# Designing a minibinder for a DUF892 family protein

The target is a DUF892 family protein from a Verrucomicrobiaceae bacterium.

Target sequence: MNALHELFFDQLRELHEMETRLGTELPPLGRLATDPRLASIIDRQGEDTANQYQALVAILSFHDEIPGNCNDAAMRAMLEGGRHHVEFMDDTTARDISLVGHCLRICHHQIASLVMSRRLSLRLGWNEEAGILQNLMDREILTAEELLILEEEI

Starting binder: MIEDFLDHVKSPRLRDIFAESLQEDVELYEEFLRSPEAEDDEGAAAFARIQIRFFKRLVRALRSR

Backbone model:
């Protein structure tokens, strides 16, 4: 197993843990949204986690790998800190603004990890995996664009 | 390969905010590396160093013309 293989699987395990956490965390956060457009974006972001989770498991399984053993402590801290900040914000307008920022930061972290994962898959000659990762990336870019537009209006 | 990614993020405003967000994540990884937890977890420390290198490269690409 070469270093590129291990790096690729480490990236997928990070992405998989992030999707698992988001599947649990986004629905309650969406219910805290006051602006219905924000609630709608977060609902879709949460629904996307199931598709992304399954795609990541499928890639790992195809290579006889399993999820688990995520090495990304900073990602966990980012998710915990942002969730805590939103949950303890009493002012509803400030909470919506904080929630937009948190969800946008989530998208950007996912996109960066997907860029690296796709790059590694291409270097490994795994073009089908690269196509799957590109599709996941395009969904996250779309969500980030929607959040950015909404951020200007609230 | 990074150049391919930039074709998918065409909005200059989105590129700027994305680069700012990644710089904040770099700071989180750097803070983790200074913590006692990183001393006790070689895998997590190695992962953090790789993430810092790659995220800084992405920031440079997002800000270049």
């Amino acid at each position: 197993m070469n270093a590129l293989h291990e790096l690729f699987f480490d990236q997928l395990r990070e992405l998989h843990e992030m999707e698992t956490r988001l599947g649990t965390e986004l629905p309650p956060l969406g219910r805290l949204a006051t602006d219905p457009r924000l609630a709608s974006i977060i609902d879709r972001q949460g629904e996307d986690t199931a598709n992304q989770y399954q795609a990541l498991v499928a890639i790992l399984s195809f290579h006889d790998e399993i999820p688990g053993n995520c090495n990304d402590a900073a990602m966990r801290a980012m998710l915990e800190g942002g969730r805590h900040h939103v949950e303890f914000m009493d002012d509803t307008t400030a909470r919506d603004i904080s929630l937009v920022g948190h969800c946008l930061r989530i998208c950007h972290h996912q996109i960066a990890s997907l860029v690296m994962s796709r790059r590694l898959s291409l270097r490994l000659g795994w073009n089908e995996e690269a196509g799957i990762l590109q599709n996941l990336m395009d969904r996250e870019i779309l969500t980030a664009e929607e959040l950015l537009i909404l951020e200007e209006e609230i | 390969m990074i150049e391919d990614f930039l074709d998918h993020v065409k909005s200059p405003r989105l590129r700027d905010i994305f680069a700012e967000s990644l710089q904040e994540d770099v700071e989180l990884y750097e803070e983790f590396l200074r913590s006692p937890e990183a001393e006790d977890d070689e895998g997590a420390a190695a992962f953090a160093r790789i993430q810092i290198r790659f995220f800084k490269r992405l920031v440079r690409a997002l800000r270049s013309r």

All structures here are models, and every effect on binding is computed rather than measured.

## Binder helices 1 and 2

What does His8Arg/Tyr29Met, with a swap in each of these helices, do to the starting binder?

Prediction: The pair is beneficial and becomes the baseline, the design to beat. Arg8 forms a salt bridge with target Asp138, where histidine made a hydrogen bond. Met29 keeps tyrosine's contact with target Ala74 but gives up Asp72 and His109. The new charge pair may help, but neither swap is tested alone.

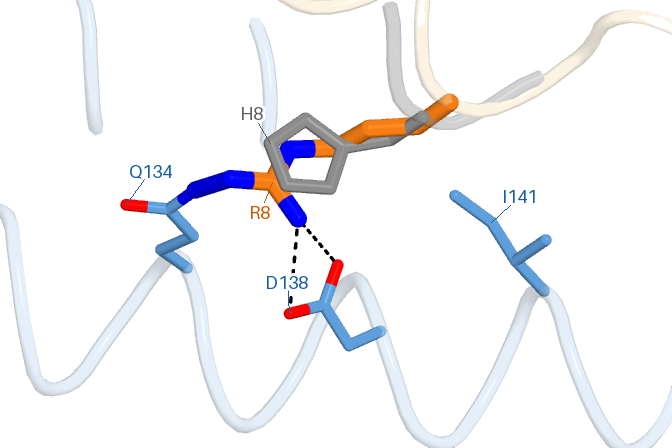
His8Arg beside target Gln134, Asp138 and Ile141, with the old side chain gray, the new one orange and target residues blue. Throughout, dashed lines are the polar contacts of just the one model drawn; the description keeps to bonds found in a majority of the models.

Does Phe32Leu, in helix 2, make a difference?

Prediction: It is neutral, and the baseline stands. Phenylalanine rests on target Ala73, while leucine reaches both Ala73 and Ala74. Either greasy side chain seems adequate for this alanine patch.

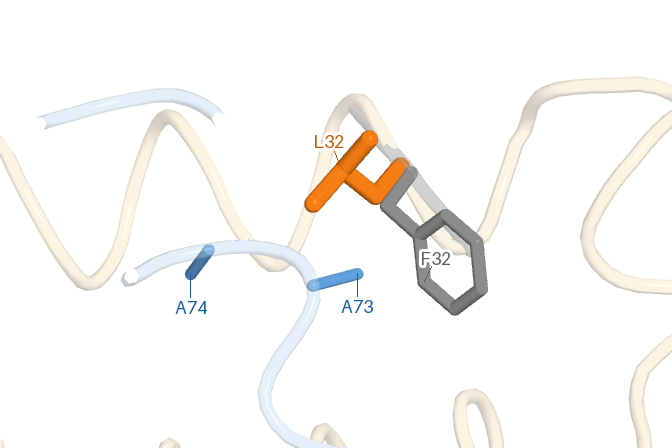
Phe32Leu with target Ala73 and Ala74.

## Nonpolar side chains across the interface

How does the same exchange fare in helix 4, as Phe47Leu?

Prediction: Computed binding goes down sharply. The ring spans target Gln11, Glu14, Asn71 and Asp72, of which leucine retains only Glu14. Covering this stretch from helix to loop probably takes a broad side chain.

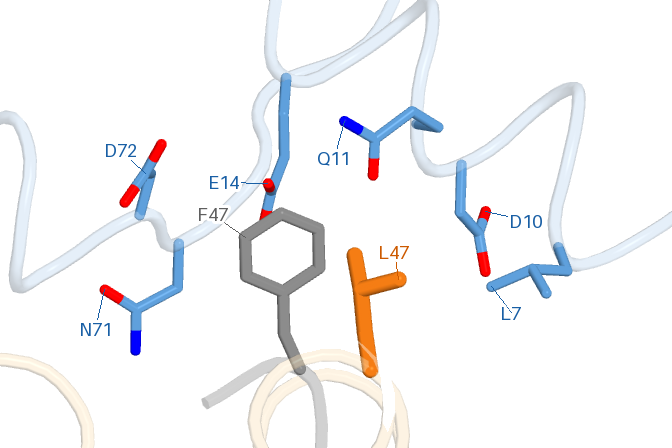
Phe47Leu with target Gln11, Glu14, Asn71 and Asp72.

What about Met1Arg, at the binder's N-terminus?

Prediction: This variant comes out far behind. Methionine lies against target Arg119 and Leu122, whereas arginine finds no lasting partner. Its positive charge is probably repelled by Arg119 and a poor match for Leu122.

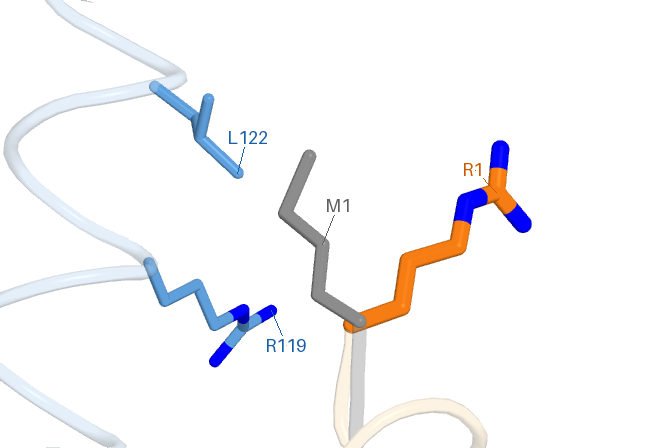
Met1Arg with target Arg119 and Leu122.

What follows from Leu28Val, in helix 2?

Prediction: It strongly destabilizes the complex. Leucine fits against target Ala74, Ala77 and Met78, but valine touches only Ala74. Both are hydrophobic, so the likely problem is valine's shorter reach.

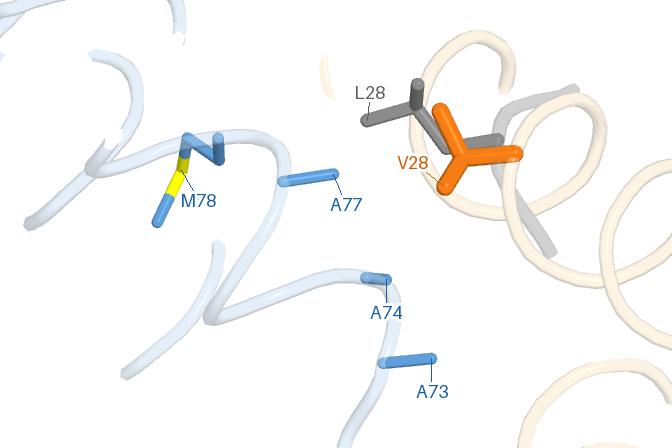
Leu28Val with target Ala74, Ala77 and Met78.

## Helix 2 and the N-terminus

What happens with Ile17Ser, which puts a small polar residue in helix 2?

Prediction: Computed binding goes up, and this variant is the new baseline. Isoleucine merely leans on target His108, while serine hydrogen-bonds to it and also touches target Leu148. A compact hydroxyl seems to suit the polar histidine ring.

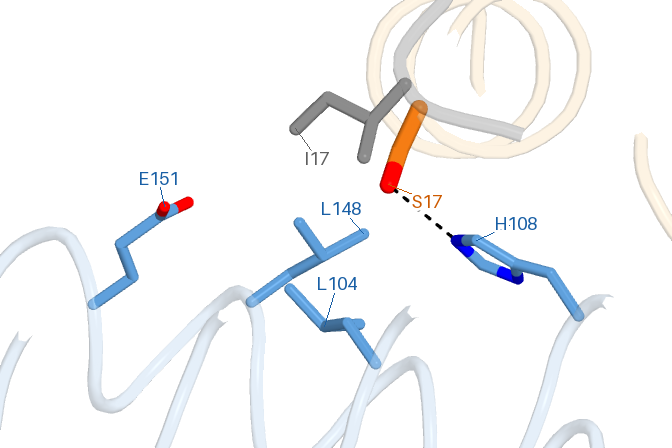
Ile17Ser with target His108 and Leu148.

And serine a turn earlier, in Arg13Ser?

Prediction: The swap is neutral and is not kept. Arginine forms salt bridges with target Glu151 and Glu152 and a hydrogen bond to the Leu148 backbone, while serine only grazes Leu148. The contacts do not explain why losing so much costs so little.

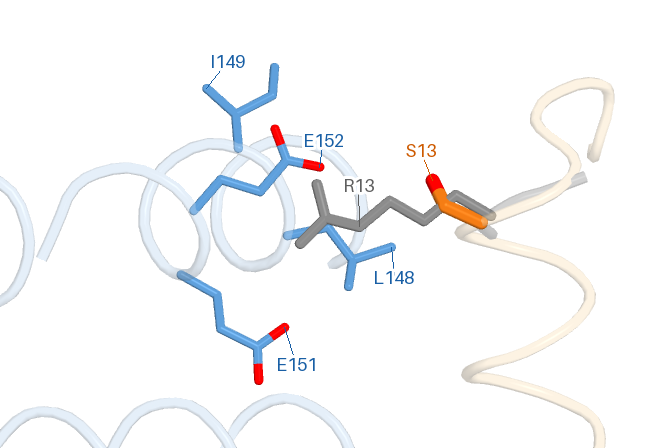
Arg13Ser with target Leu148, Glu151 and Glu152.

How does helix 2 respond to Leu22Pro/Asp25Glu?

Prediction: The pair is strongly deleterious. In the baseline, Leu22 sits on target Ala112 and Asp25 hydrogen-bonds to target His109. The variant cannot be placed reliably on the target, so its contacts are unknown. Proline disrupts helices and is a plausible cause, though Asp25Glu may contribute.

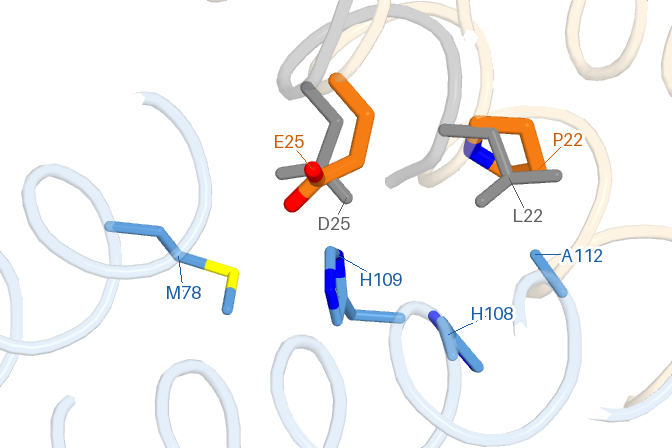
Leu22Pro/Asp25Glu with target His108, His109 and Ala112.

Where does Met1Ile/Ser17Asp land?

Prediction: It comes out behind the baseline. Ile1 still meets target Arg119 and Leu122, and Asp17 keeps serine's hydrogen bond to target His108 and its contact with Leu148. The contacts therefore offer no explanation, and either swap could be responsible.

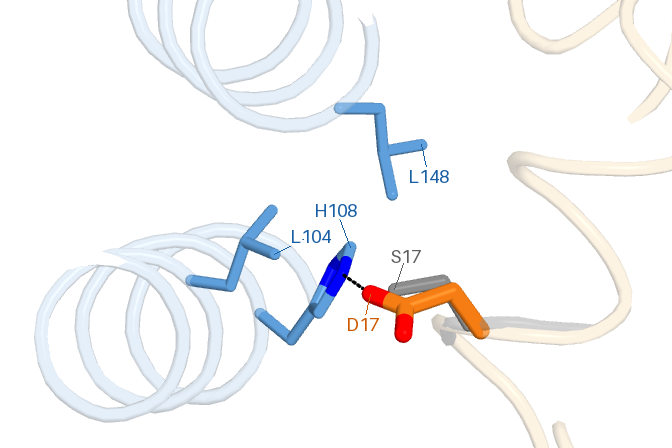
Ser17Asp with target Leu104, His108 and Leu148.

## Helix 1 and the middle of helix 2

What is the effect of Asp4Arg/Leu22Phe?

Prediction: Computed binding drops steeply. Asp4, in helix 1, forms a salt bridge with target Arg118. Arg4 puts a like charge there instead and hydrogen-bonds to target Gln134, which binder Arg8 lets go. Phe22 keeps target Ala112 and adds His108. Repulsion is a reasonable suspect, but the larger ring cannot be cleared.

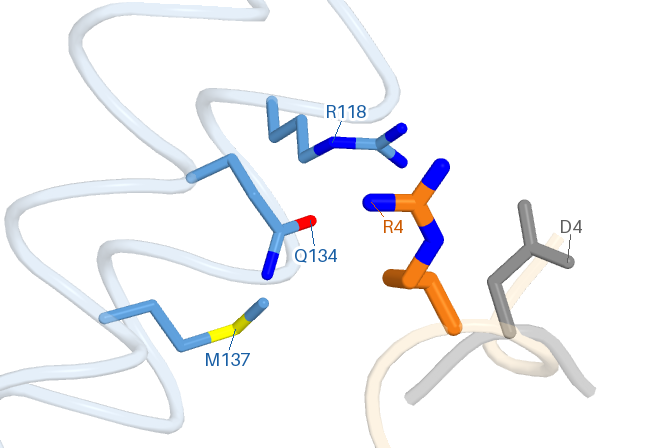
Asp4Arg with target Arg118, Gln134 and Met137.

How does Ser17Leu compare with the baseline?

Prediction: It destabilizes the complex. The hydrogen bond to target His108 disappears, and leucine only brushes His108 and Leu148. With isoleucine also trailing serine, this position appears to prefer a small polar group to hydrophobic bulk.

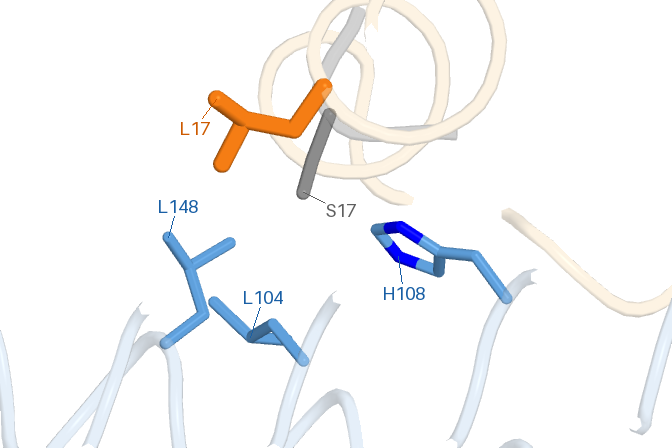
Ser17Leu with target Leu104, His108 and Leu148.

What comes of Leu22His/Asp41Thr, in helix 2 and a binder loop?

Prediction: The variant falls far behind. The baseline has Leu22 against target Ala112 and Asp41 just within reach of target Asn71, but the variant yields no trustworthy bound arrangement. Polar histidine may suit the alanine poorly, although the two swaps cannot be separated.

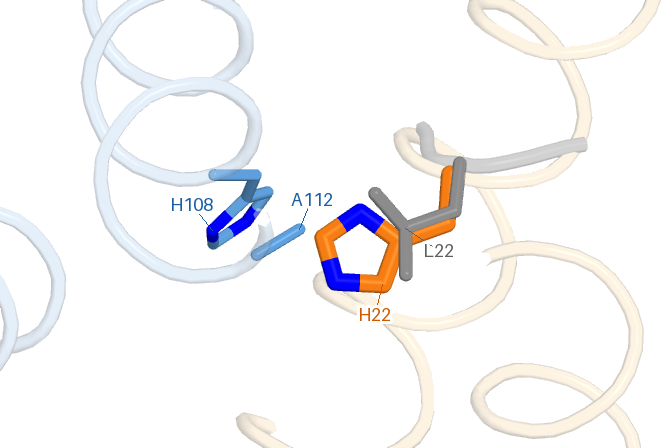
Leu22His with target His108 and Ala112.

What about Leu22Ile on its own?

Prediction: Computed binding is about unchanged, so leucine stays. Isoleucine holds the contact with target Ala112 and adds His108, suggesting that an aliphatic side chain of this size serves in either shape.

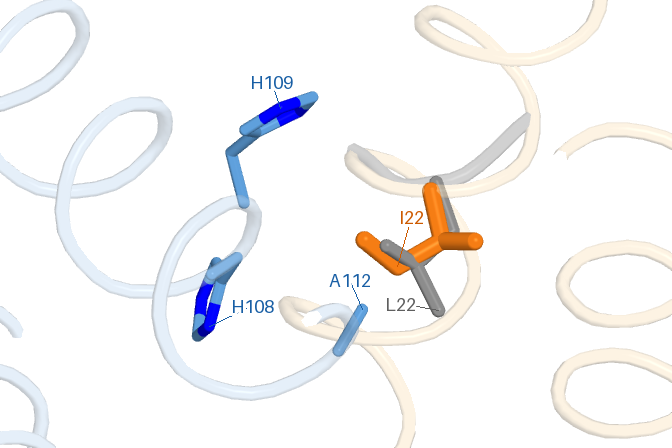
Leu22Ile with target His108, His109 and Ala112.

## Helices 2 and 4

What does Phe18Gln do in helix 2?

Prediction: It is neutral and leaves the baseline in place. Phenylalanine contacts target His108 and Ile111. Glutamine loses Ile111 but stays against His108 and hydrogen-bonds to its backbone. The aromatic ring appears dispensable.

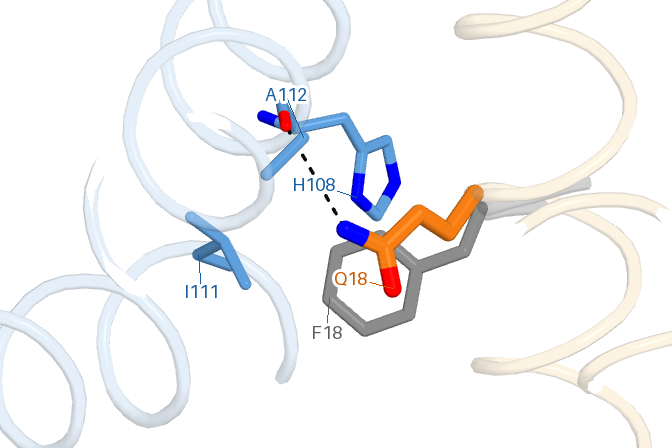
Phe18Gln with target His108, Ile111 and Ala112.

And glutamine further along the helix, in Met29Gln?

Prediction: The variant comes out level and is not adopted. Both side chains touch target Ala74, a modest contact that their similar lengths may let them make equally well.

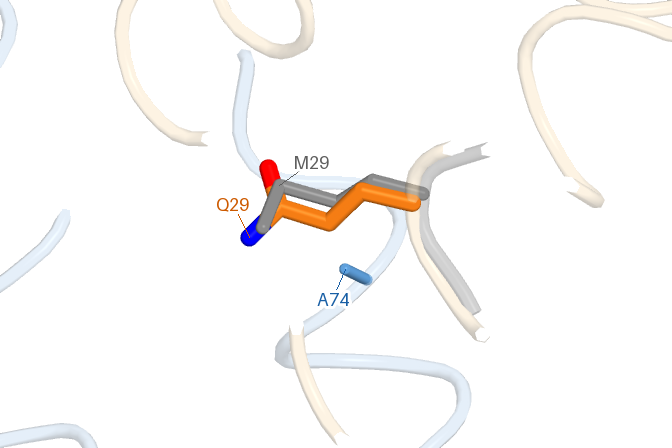
Met29Gln with target Ala74.

How does Phe47Lys/Phe54Leu, in helix 4, turn out?

Prediction: It is strongly deleterious. Lys47 gains a salt bridge with target Asp10 but abandons Gln11, Glu14, Asn71 and Asp72. Leu54 keeps target Met116 and loses Val115. The result agrees with Phe47Leu in suggesting that position 47 needs its ring, while the share due to Phe54Leu is unknown.

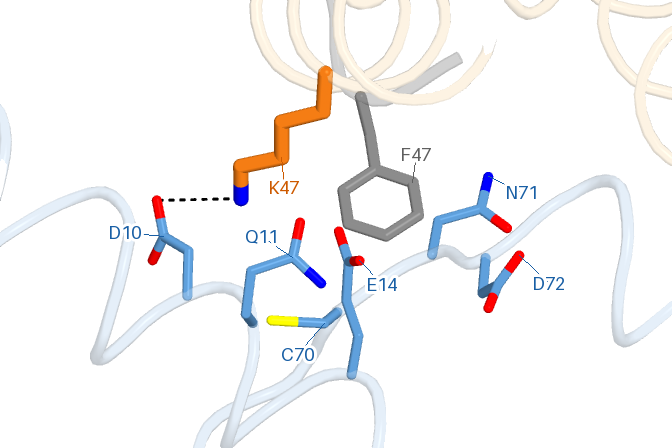
Phe47Lys with target Asp10, Gln11, Glu14, Asn71 and Asp72.

What does Phe18Ile bring to helix 2?

Prediction: It stabilizes the complex and is kept. Isoleucine retains target His108 and loses Ile111, while binder Ser17 now nestles against His108 as well as hydrogen-bonding to it. A compact side chain may let the helix settle there, though the contacts hardly explain why isoleucine helps when glutamine does not.

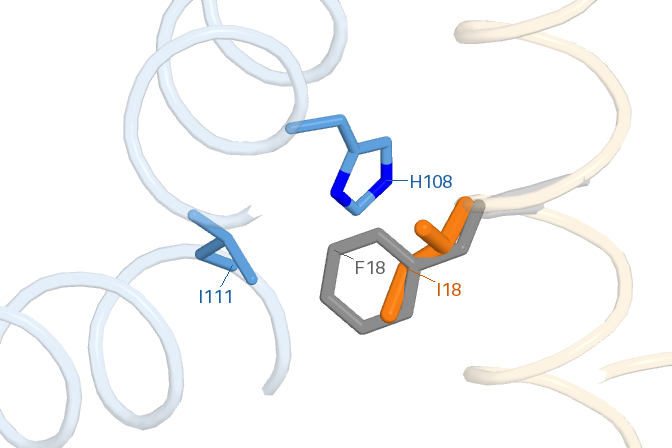
Phe18Ile with target His108 and Ile111.

## What the target asks of a binder

The best design carries His8Arg/Ile17Ser/Phe18Ile/Tyr29Met. It comes out far ahead of the start in the prediction, and its interface is modelled with confidence.

Final binder: MIEDFLDRVKSPRLRDSIAESLQEDVELMEEFLRSPEAEDDEGAAAFARIQIRFFKRLVRALRSR

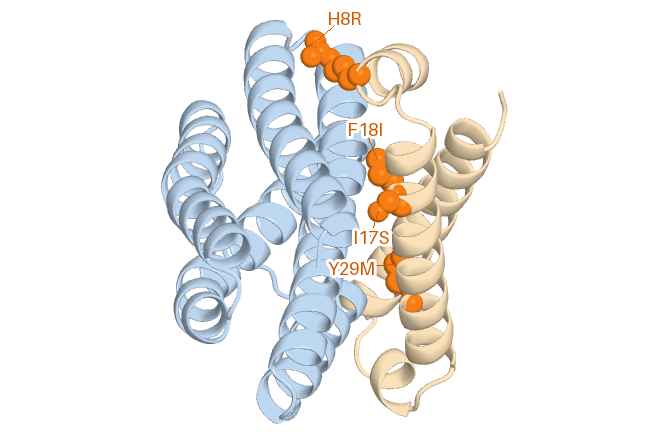
The whole final complex, with the target pale blue, the binder pale orange and side chains that differ from the start as orange spheres.

The predictions favor a broad aromatic ring at binder position 47, across target Gln11, Glu14, Asn71 and Asp72. They also favor leucine's reach at 28, toward target Ala77 and Met78, and methionine at 1, beside target Arg119. Around target His108 and Ala112, they prefer serine at binder position 17, isoleucine at 18, and leucine or isoleucine at 22.

Complementary charges, with binder Asp4 facing target Arg118 and binder Arg8 facing target Asp138, also look favorable, though that evidence comes only from paired swaps. Binder positions 13, 29 and 32 tolerate the single swaps tried.

The predictions argue against shrinking binder residues 28 or 47, putting hydrophobic bulk at 17, or bringing positive charge close to target Arg119. Less certainly, they also discourage arginine at binder position 4 and proline within helix 2.